# Designing a minibinder against L-2-amino-thiazoline-4-carboxylic acid hydrolase

An arginine stands in the middle of a helical patch on bacterial L-2-amino-thiazoline-4-carboxylic acid hydrolase, offering a binder both a charged tip and a long hydrocarbon stem. That patch is the target of an 81-residue minibinder. Every structure and every effect on binding described here is computed, and none is measured.

The target sequence is: MVITNVKRKSSPALDGQRNICQRRAATISNMIKCAAERGLDKQFARDAIYKYGQDIAASMKKSLKKDFTIDEFLEVFASQPHFDIYEMEVVKKTEDMFLIHFNYCPYVEEWTKQGYCDDELAELCDITMEGDKAIGDCFPNLRFTLGKTIAQGHCVCELLFEKIKETEK

The starting binder is: GAREELRRVARRLADAYRAMRSGEISAVEFAFRASDYLLTLSADAVLLYQELGKRLVENGGDDASTEEDAAVVRAYRYFQQ

Predicted starting complex, target first:
């Protein structure tokens, strides 16, 4: 299967920012490899990334009112430099949801360079998305759903955030 | 400016590095924290980070005269390797 992950924007600063993301990606995969060599599973990585996602959510809550709109959440979630790093594109937005496409992933770029194959890429991406899952979990009035991903061989990553009633969680 | 931004981030990098070396946080936690701090830099500050880190590494890291400079060298080596 061929992975399609092509940059459409670049600049010296953006390249540097993407390189920082690629080193984070390399740390994740290298530590998982080291754990596997010792017979350990990948749960430690999921836990660490989930915990960090909780920290991100706490920081976001400082910028948001309790009754924030979906637009206000989107502006915080998809802020620079991440908007340009992932070449984000808001493809649909209503008062109750937004669907955002990531047209490029620096994490997949790094893992592909390291020679990871299709199933491994998809799993590494899933583990890394624990951060976004944690963000969704930390806002009782929101639900996060990960759709198709570049790591699965699709052209984009699909991230959906929906406003929901707390009773639906 | 950019130099002031980098100075502030370098202090946070030094703190995170010490926490990792003491065992308070794992290498995964350090990578996430350090990259997050670096990603708060403006475009100009990112470019300064890259140039300063490269220069300090080329001088063997021994030219790091402050804890902030040493933290930049460590982060640069970590995130360039």
């Amino acid at each position: 299967m061929v992975i399609t992950n092509v940059k459409r924007k670049s600049s010296p600063a953006l390249d540097g920012q993407r390189n920082i993301c690629q080193r984070r990606a390399a740390t994740i995969s290298n530590m998982i490899k080291c754990a596997a060599e010792r017979g350990l599973d990948k749960q430690f990585a999921r836990d660490a990334i989930y915990k960090y996602g909780q920290d991100i959510a706490a920081s976001m809550k400082k910028s948001l009112k309790k009754d924030f709109t979906i637009d206000e959440f989107l502006e915080v979630f998809a802020s620079q430099p991440h908007f340009d790093i992932y070449e984000m594109e808001v493809v649909k937005k209503t008062e109750d949801m937004f669907l955002i496409h990531f047209n490029y992933c620096p994490y997949v770029e790094e893992w592909t360079k390291q020679g990871y194959c299709d199933d491994e890429l998809a799993e590494l991406c899933d583990i890394t998305m624990e951060g976004d899952k944690a963000i969704g979990d930390c806002f009782p009035n929101l639900r996060f759903t990960l759709g198709k991903t570049i790591a699965q061989g699709h052209c984009v990553c699909e991230l959906l955030f929906e406003k929901i009633k707390e009773t639906e969680k | 400016g950019a130099r002031e931004e980098l100075r502030r981030v370098a202090r946070r990098l030094a703190d995170a590095y010490r926490a990792m070396r003491s065992g308070e946080i794992s290498a995964v936690e350090f990578a996430f924290r350090a990259s997050d701090y670096l990603l708060t830099l403006s475009a100009d500050a990112v470019l300064l980070y890259q140039e300063l880190g490269k220069r300090l590494v080329e001088n063997g890291g021994d030219d790091a005269s402050t804890e902030e400079d040493a933290a930049v060298v460590r982060a640069y080596r970590y995130f360039q390797q």

The arginine is the target's Arg24, which the binder's second helix meets with Phe32 and Ser35. Further along that helix, Leu38 and Leu39 lie against the target's Ile20. The third helix reaches the target's Pro12, Ala13, Gly16 and Gln17, and the fourth meets its Arg23 and Thr27. Each step makes one mutation in the best design so far.

## 1. Isoleucine at position 39

True or false: is isoleucine in place of the binder's Leu39 predicted to favor binding? False; it is predicted to disfavor it. Leucine packs against the target's Gln17, Ile20 and Pro81. Isoleucine keeps Ile20 and picks up Cys21 and His82, but loses Pro81 and trades the packing on Gln17 for a backbone hydrogen bond. New contacts elsewhere, with the target's Phe44 and Lys51, do not compensate. The two side chains are the same size, so isoleucine's branch near the backbone may be a poorer fit.

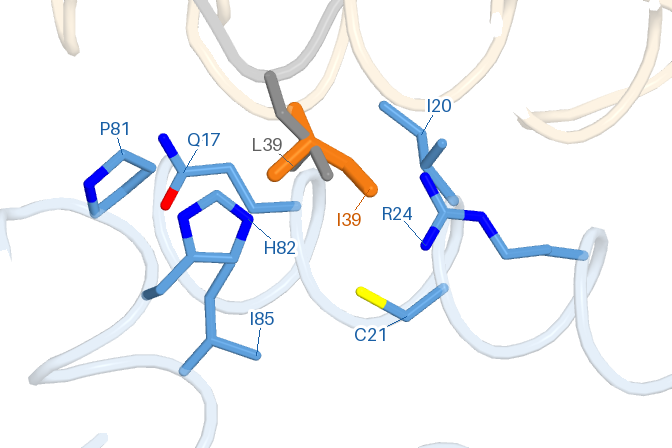
Isoleucine (orange) in place of Leu39 (gray), with target residues in blue, including Gln17, Ile20, Cys21, Pro81 and His82. In every panel, a dashed line is a polar contact in that particular model; the text goes by what most predictions agree on, which may be fewer bonds.

## 2. Methionine at position 39

Does the variant with methionine in place of Leu39 retain less predicted affinity than the starting design? Yes, far less. Methionine reaches the target's Ile20, Cys21 and Ile85 but leaves Gln17 and Pro81. It is still hydrophobic, so the likely trouble is shape: a flexible, unbranched chain may not fill the space as leucine's forked end does.

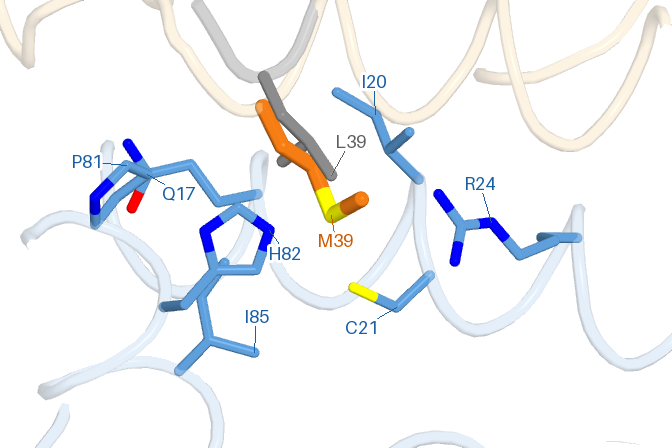
Methionine in place of Leu39, near the target's Gln17, Ile20, Cys21, Pro81 and Ile85.

## 3. Valine at position 39

Which way does predicted affinity move with valine in place of Leu39? Downward. Of leucine's partners on the target, only Ile20 remains, and valine is probably too short to reach Gln17 and Pro81. The binder's Glu29 gains a contact with the target's Lys51, but Leu39 stays.

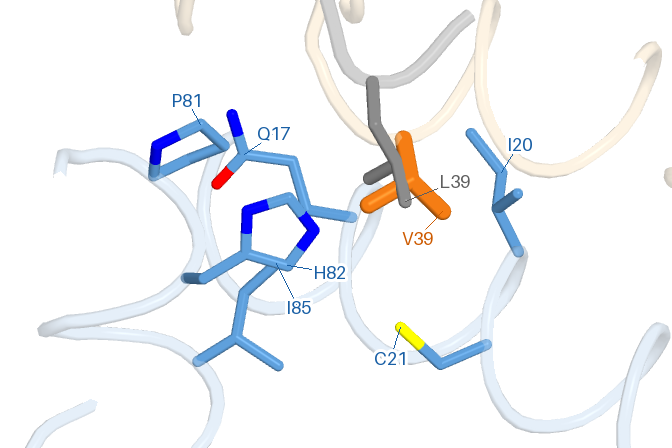
Valine in place of Leu39, near the target's Gln17, Ile20 and Pro81.

## 4. Isoleucine at position 46

True or false: would isoleucine in place of the binder's Val46 favor binding in the model? False; binding is about the same. Valine, on the third helix, rests on the target's Gly16 and Gln17, whereas isoleucine rests on Ala13. The extra carbon seems to move the contact along the target helix without improving it, and Val46 is kept.

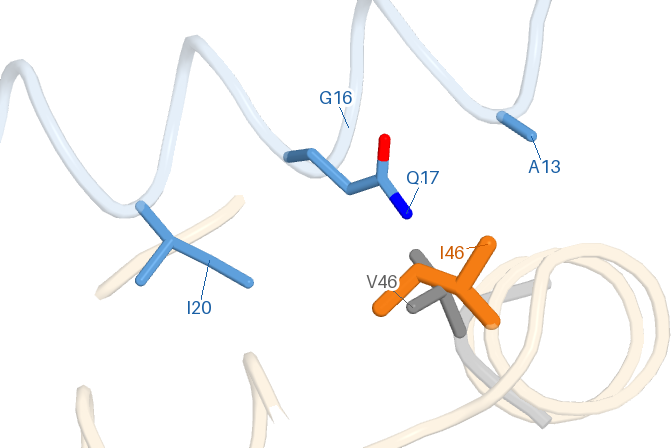
Isoleucine in place of Val46, beside the target's Ala13, Gly16 and Gln17.

## 5. Glutamate at position 32

With glutamate in place of the binder's Phe32, is less affinity expected? Yes, much less. Phenylalanine lies against the target's Arg24, Ile28, Ile49 and Tyr52, and its backbone hydrogen-bonds to Arg24. The glutamate variant cannot be placed on the target with confidence, so its contacts are unknown. An acid might seem a natural partner for arginine, but here it would put a charge where a ring covers largely nonpolar surface, which probably explains the loss.

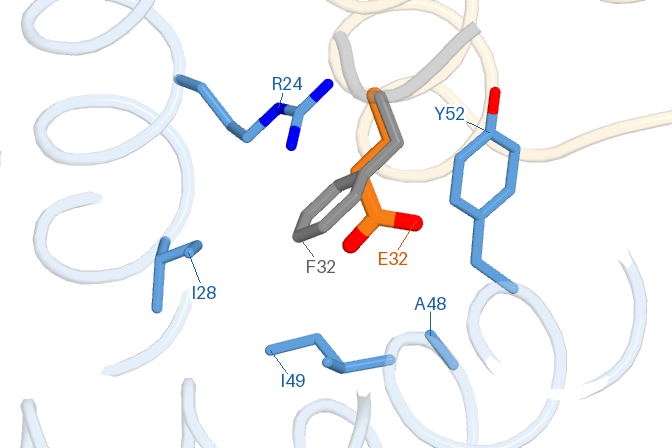
Glutamate in place of Phe32, laid onto the earlier design's pose, with the target's Arg24, Ile28, Ile49 and Tyr52.

## 6. Phenylalanine at position 31

In which direction does computed affinity go with phenylalanine in place of the binder's Ala31? Upward. Alanine touches only the target's Thr27, while the ring covers both Thr27 and Arg24. Elsewhere, the backbone of the binder's Tyr78 gains a hydrogen bond to the target's Arg23, and Val28 loses its contact with the target's Met31. A flat ring suits the stem of an arginine, and it likely fills space that alanine leaves open. The Phe31 variant becomes the best design so far.

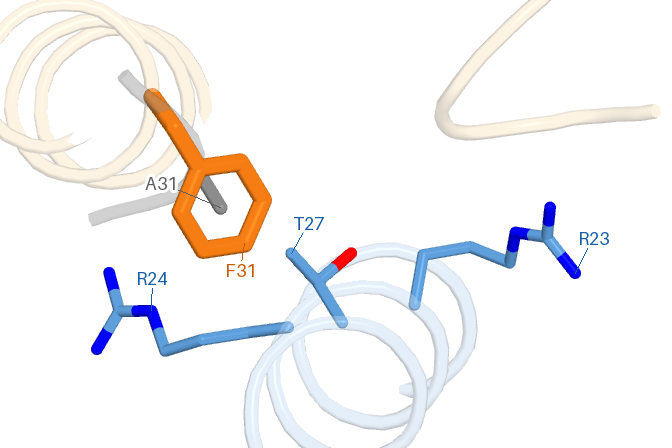
Phenylalanine in place of Ala31, beside the target's Arg23, Arg24 and Thr27.

## 7. Proline at position 31

True or false: is proline in place of the new Phe31 expected to favor binding? False; the prediction is weaker binding. Proline keeps the target's Thr27 but loses Arg24, and the backbone bond from the binder's Tyr78 to the target's Arg23 disappears. Like alanine, proline appears too small to cover the arginine, and its lack of a backbone NH may also strain the helix. Phe31 remains.

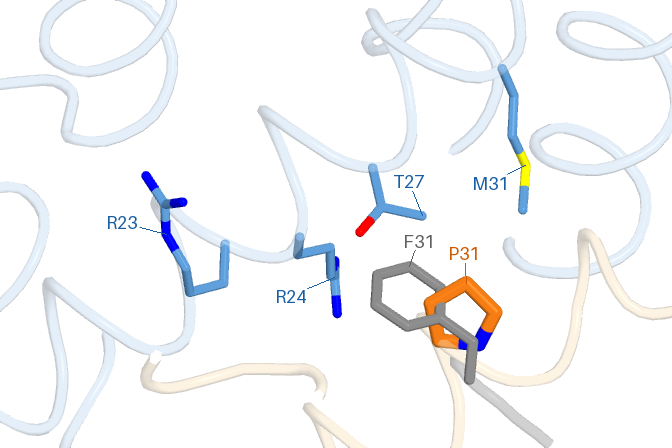
Proline in place of Phe31, near the target's Arg23, Arg24 and Thr27.

## 8. Methionine at position 39, alongside Phe31

Now that Phe31 is present, does methionine in place of Leu39 leave less predicted affinity than the best design so far has? Yes, it leaves less. In this design leucine packs against the target's Gln17, Ile20 and Cys21, and methionine keeps only Ile20 and Cys21. Every replacement tried here gives up packing on Gln17, which suggests that this contact is part of leucine's advantage.

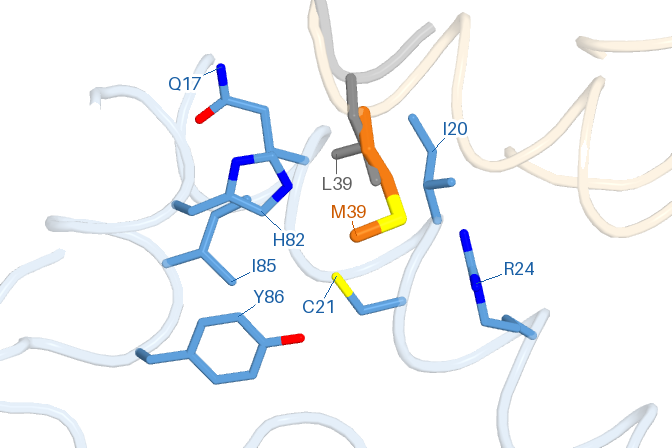
Methionine in place of Leu39 in the Phe31 design, near the target's Gln17, Ile20 and Cys21.

## 9. Methionine at position 50

Where does modelled affinity go with methionine in place of the binder's Gln50? Upward. Glutamine, on the third helix, only grazes the target's Pro12 and Gly16, whereas methionine settles against Gly16. Glycine leaves a flat, exposed stretch of helix, which plausibly suits a nonpolar chain better than an amide.

The interface shifts elsewhere too, and this may contribute. The binder's Phe31 gains the target's Arg23, Phe32 exchanges Tyr52 for Thr27 and Met31, and Tyr78 loses its hydrogen bond to Thr27. Met50 joins Phe31 in the best design so far.

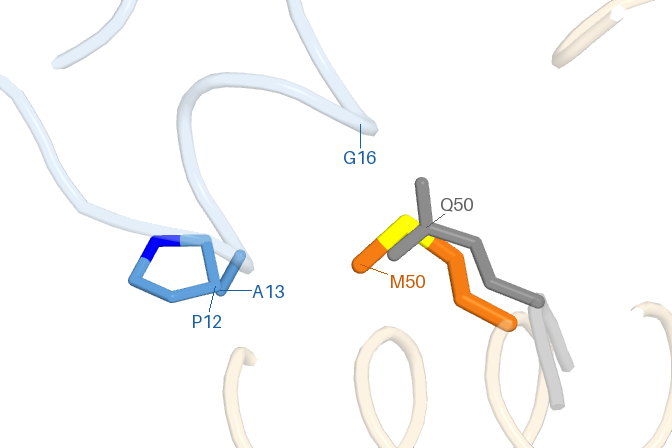
Methionine in place of Gln50, beside the target's Pro12, Ala13 and Gly16.

## 10. Glycine at position 42

True or false: would glycine in place of the binder's Ser42 favor predicted binding? False; it makes little difference. Serine sits in the loop between the second and third helices with no lasting target contact, and glycine merely brushes the target's Gln17. Neither seems to contribute much, and Ser42 is kept.

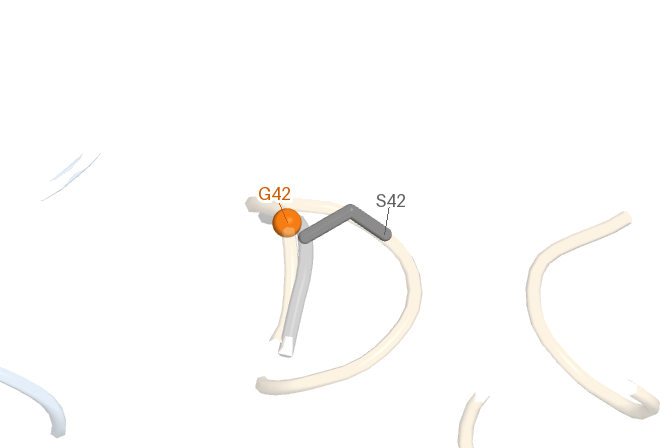
Glycine in place of Ser42, with no target residue close enough to be drawn.

## 11. Glutamate at position 43

Does glutamate in place of the binder's Ala43 cost any predicted affinity? No, it retains about the same. Alanine lightly touches the target's Ala13 and Gln17. Glutamate packs against Ala13 but forms no salt bridge. At this edge of the interface its charge can probably stay in water, neither helping nor hurting. The mutation is not carried forward.

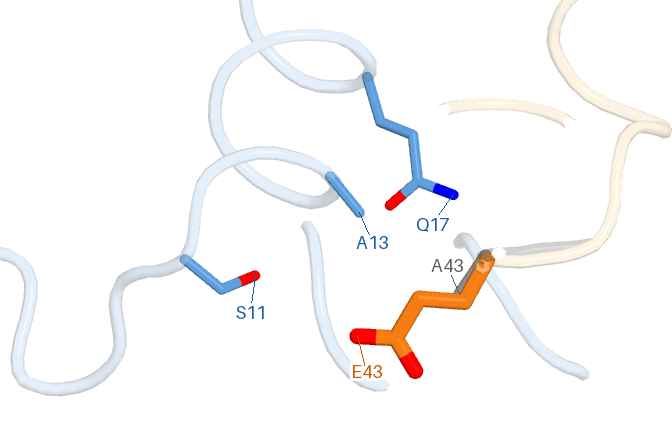
Glutamate in place of Ala43, near the target's Ser11, Ala13 and Gln17.

## 12. Glutamate at position 35

Which way does expected affinity move with glutamate in place of the binder's Ser35? Sharply downward. Serine both hydrogen-bonds to the target's Arg24 and packs against it. Glutamate forms a salt bridge with Arg24, hydrogen-bonds to Tyr107 and packs on Ile20, Cys21 and Arg24, while the binder's Glu29 pairs with the target's Lys51.

Those gains look attractive, but the binder's Phe31 loses both Arg23 and Arg24, and Phe32 loses Thr27. The longer, charged side chain seems to displace the rings from their places on the target, and burying it may carry a further cost. Ser35 stays.

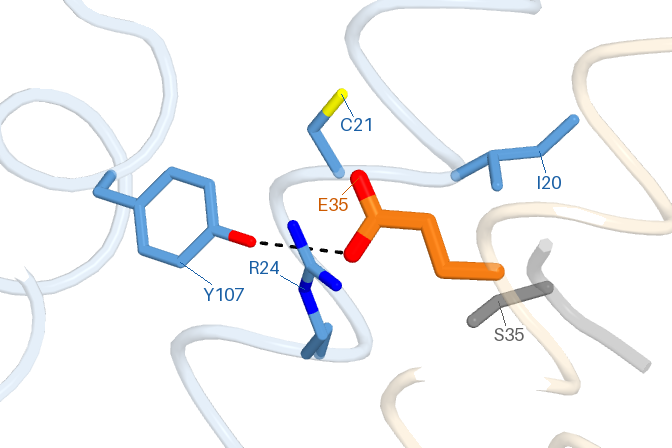
Glutamate in place of Ser35, among the target's Ile20, Cys21, Arg24 and Tyr107.

## 13. Methionine at position 32

True or false: is methionine in place of Phe32 computed to favor binding? False; it disfavors it. Phenylalanine now spans the target's Arg24, Thr27, Ile28 and Met31, whereas methionine contacts only Arg24 and Tyr52. The binder's Ser35 also stops packing on Arg24. Taken with the glutamate result, this suggests that the position needs the breadth of a ring as well as nonpolar character, and Phe32 is retained.

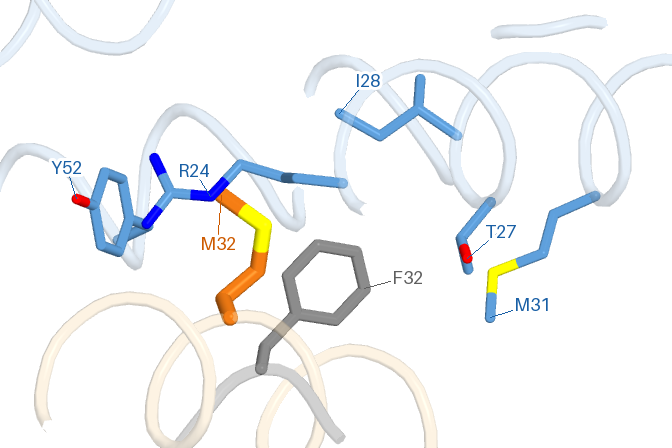
Methionine in place of Phe32, near the target's Arg24, Thr27, Ile28, Met31 and Tyr52.

## 14. Proline at position 36

Does the variant with proline in place of the binder's Asp36 hold less predicted affinity? No, it holds about the same. Aspartate makes a salt bridge with the target's Arg24, and both hydrogen-bonds to Tyr52 and packs against it. Proline keeps only the packing. The binder's Phe31 also loses its contacts with Arg23, Arg24 and Thr27, while Tyr78 gains packing on Arg23 and a hydrogen bond to Thr27. The contacts do not readily explain why so much loss costs so little. With no gain predicted, Asp36 stays.

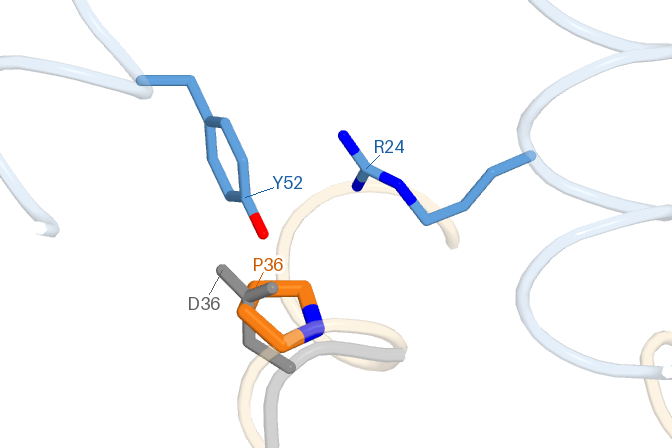
Proline in place of Asp36, beside the target's Arg24 and Tyr52.

## 15. Serine at position 1

In which direction does predicted affinity move with serine in place of the binder's Gly1? Hardly at all. Neither residue makes a persistent contact with the target from this end of the chain, and Gly1 is kept.

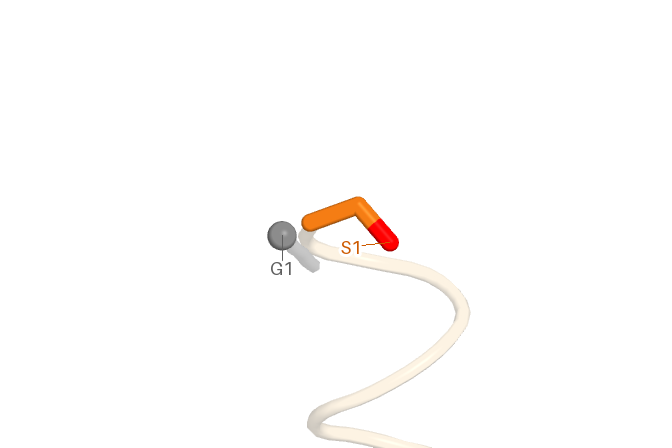
Serine in place of Gly1, with no target residue close enough to be drawn.

## What does this target want from a binder?

The best design overall carries phenylalanine in place of Ala31 and methionine in place of Gln50. It is predicted to bind far better than the starting design, and its interface is modelled with confidence.

Its sequence is: GAREELRRVARRLADAYRAMRSGEISAVEFFFRASDYLLTLSADAVLLYMELGKRLVENGGDDASTEEDAAVVRAYRYFQQ

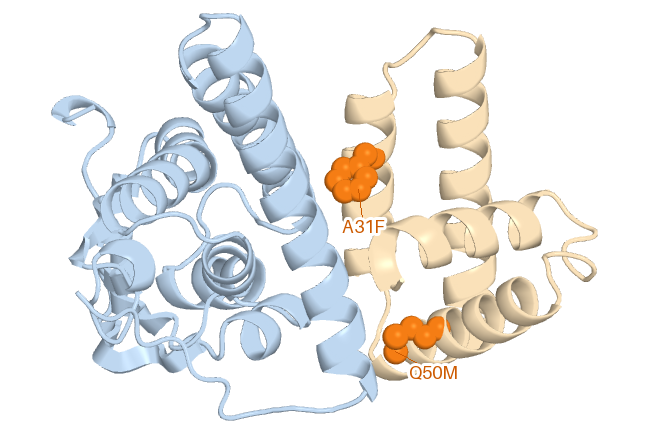
The whole final complex, with the target pale blue, the binder pale orange and the side chains that differ from the start as orange spheres.

The predictions favor aromatic rings at binder positions 31 and 32, covering the target's Arg23, Arg24, Thr27, Ile28 and Met31. Beside them, they favor a small hydrogen-bonding serine at 35 to meet Arg24. Leucine is preferred at 39, against the target's Gln17, Ile20 and Cys21, and nonpolar methionine at 50, over its Gly16. The binder's Val28, Leu38, Leu47 and residues 78 to 81 also make contact, though no step tests them. Positions 1, 36, 42, 43 and 46 each tolerate the one substitution tried.

The predictions argue against a small residue at 31, losing the ring at 32, and isoleucine, valine or methionine at 39. They weigh heavily against glutamate at 32 or 35, despite the positive charge nearby. Around Arg24, they favor close packing over an added salt bridge.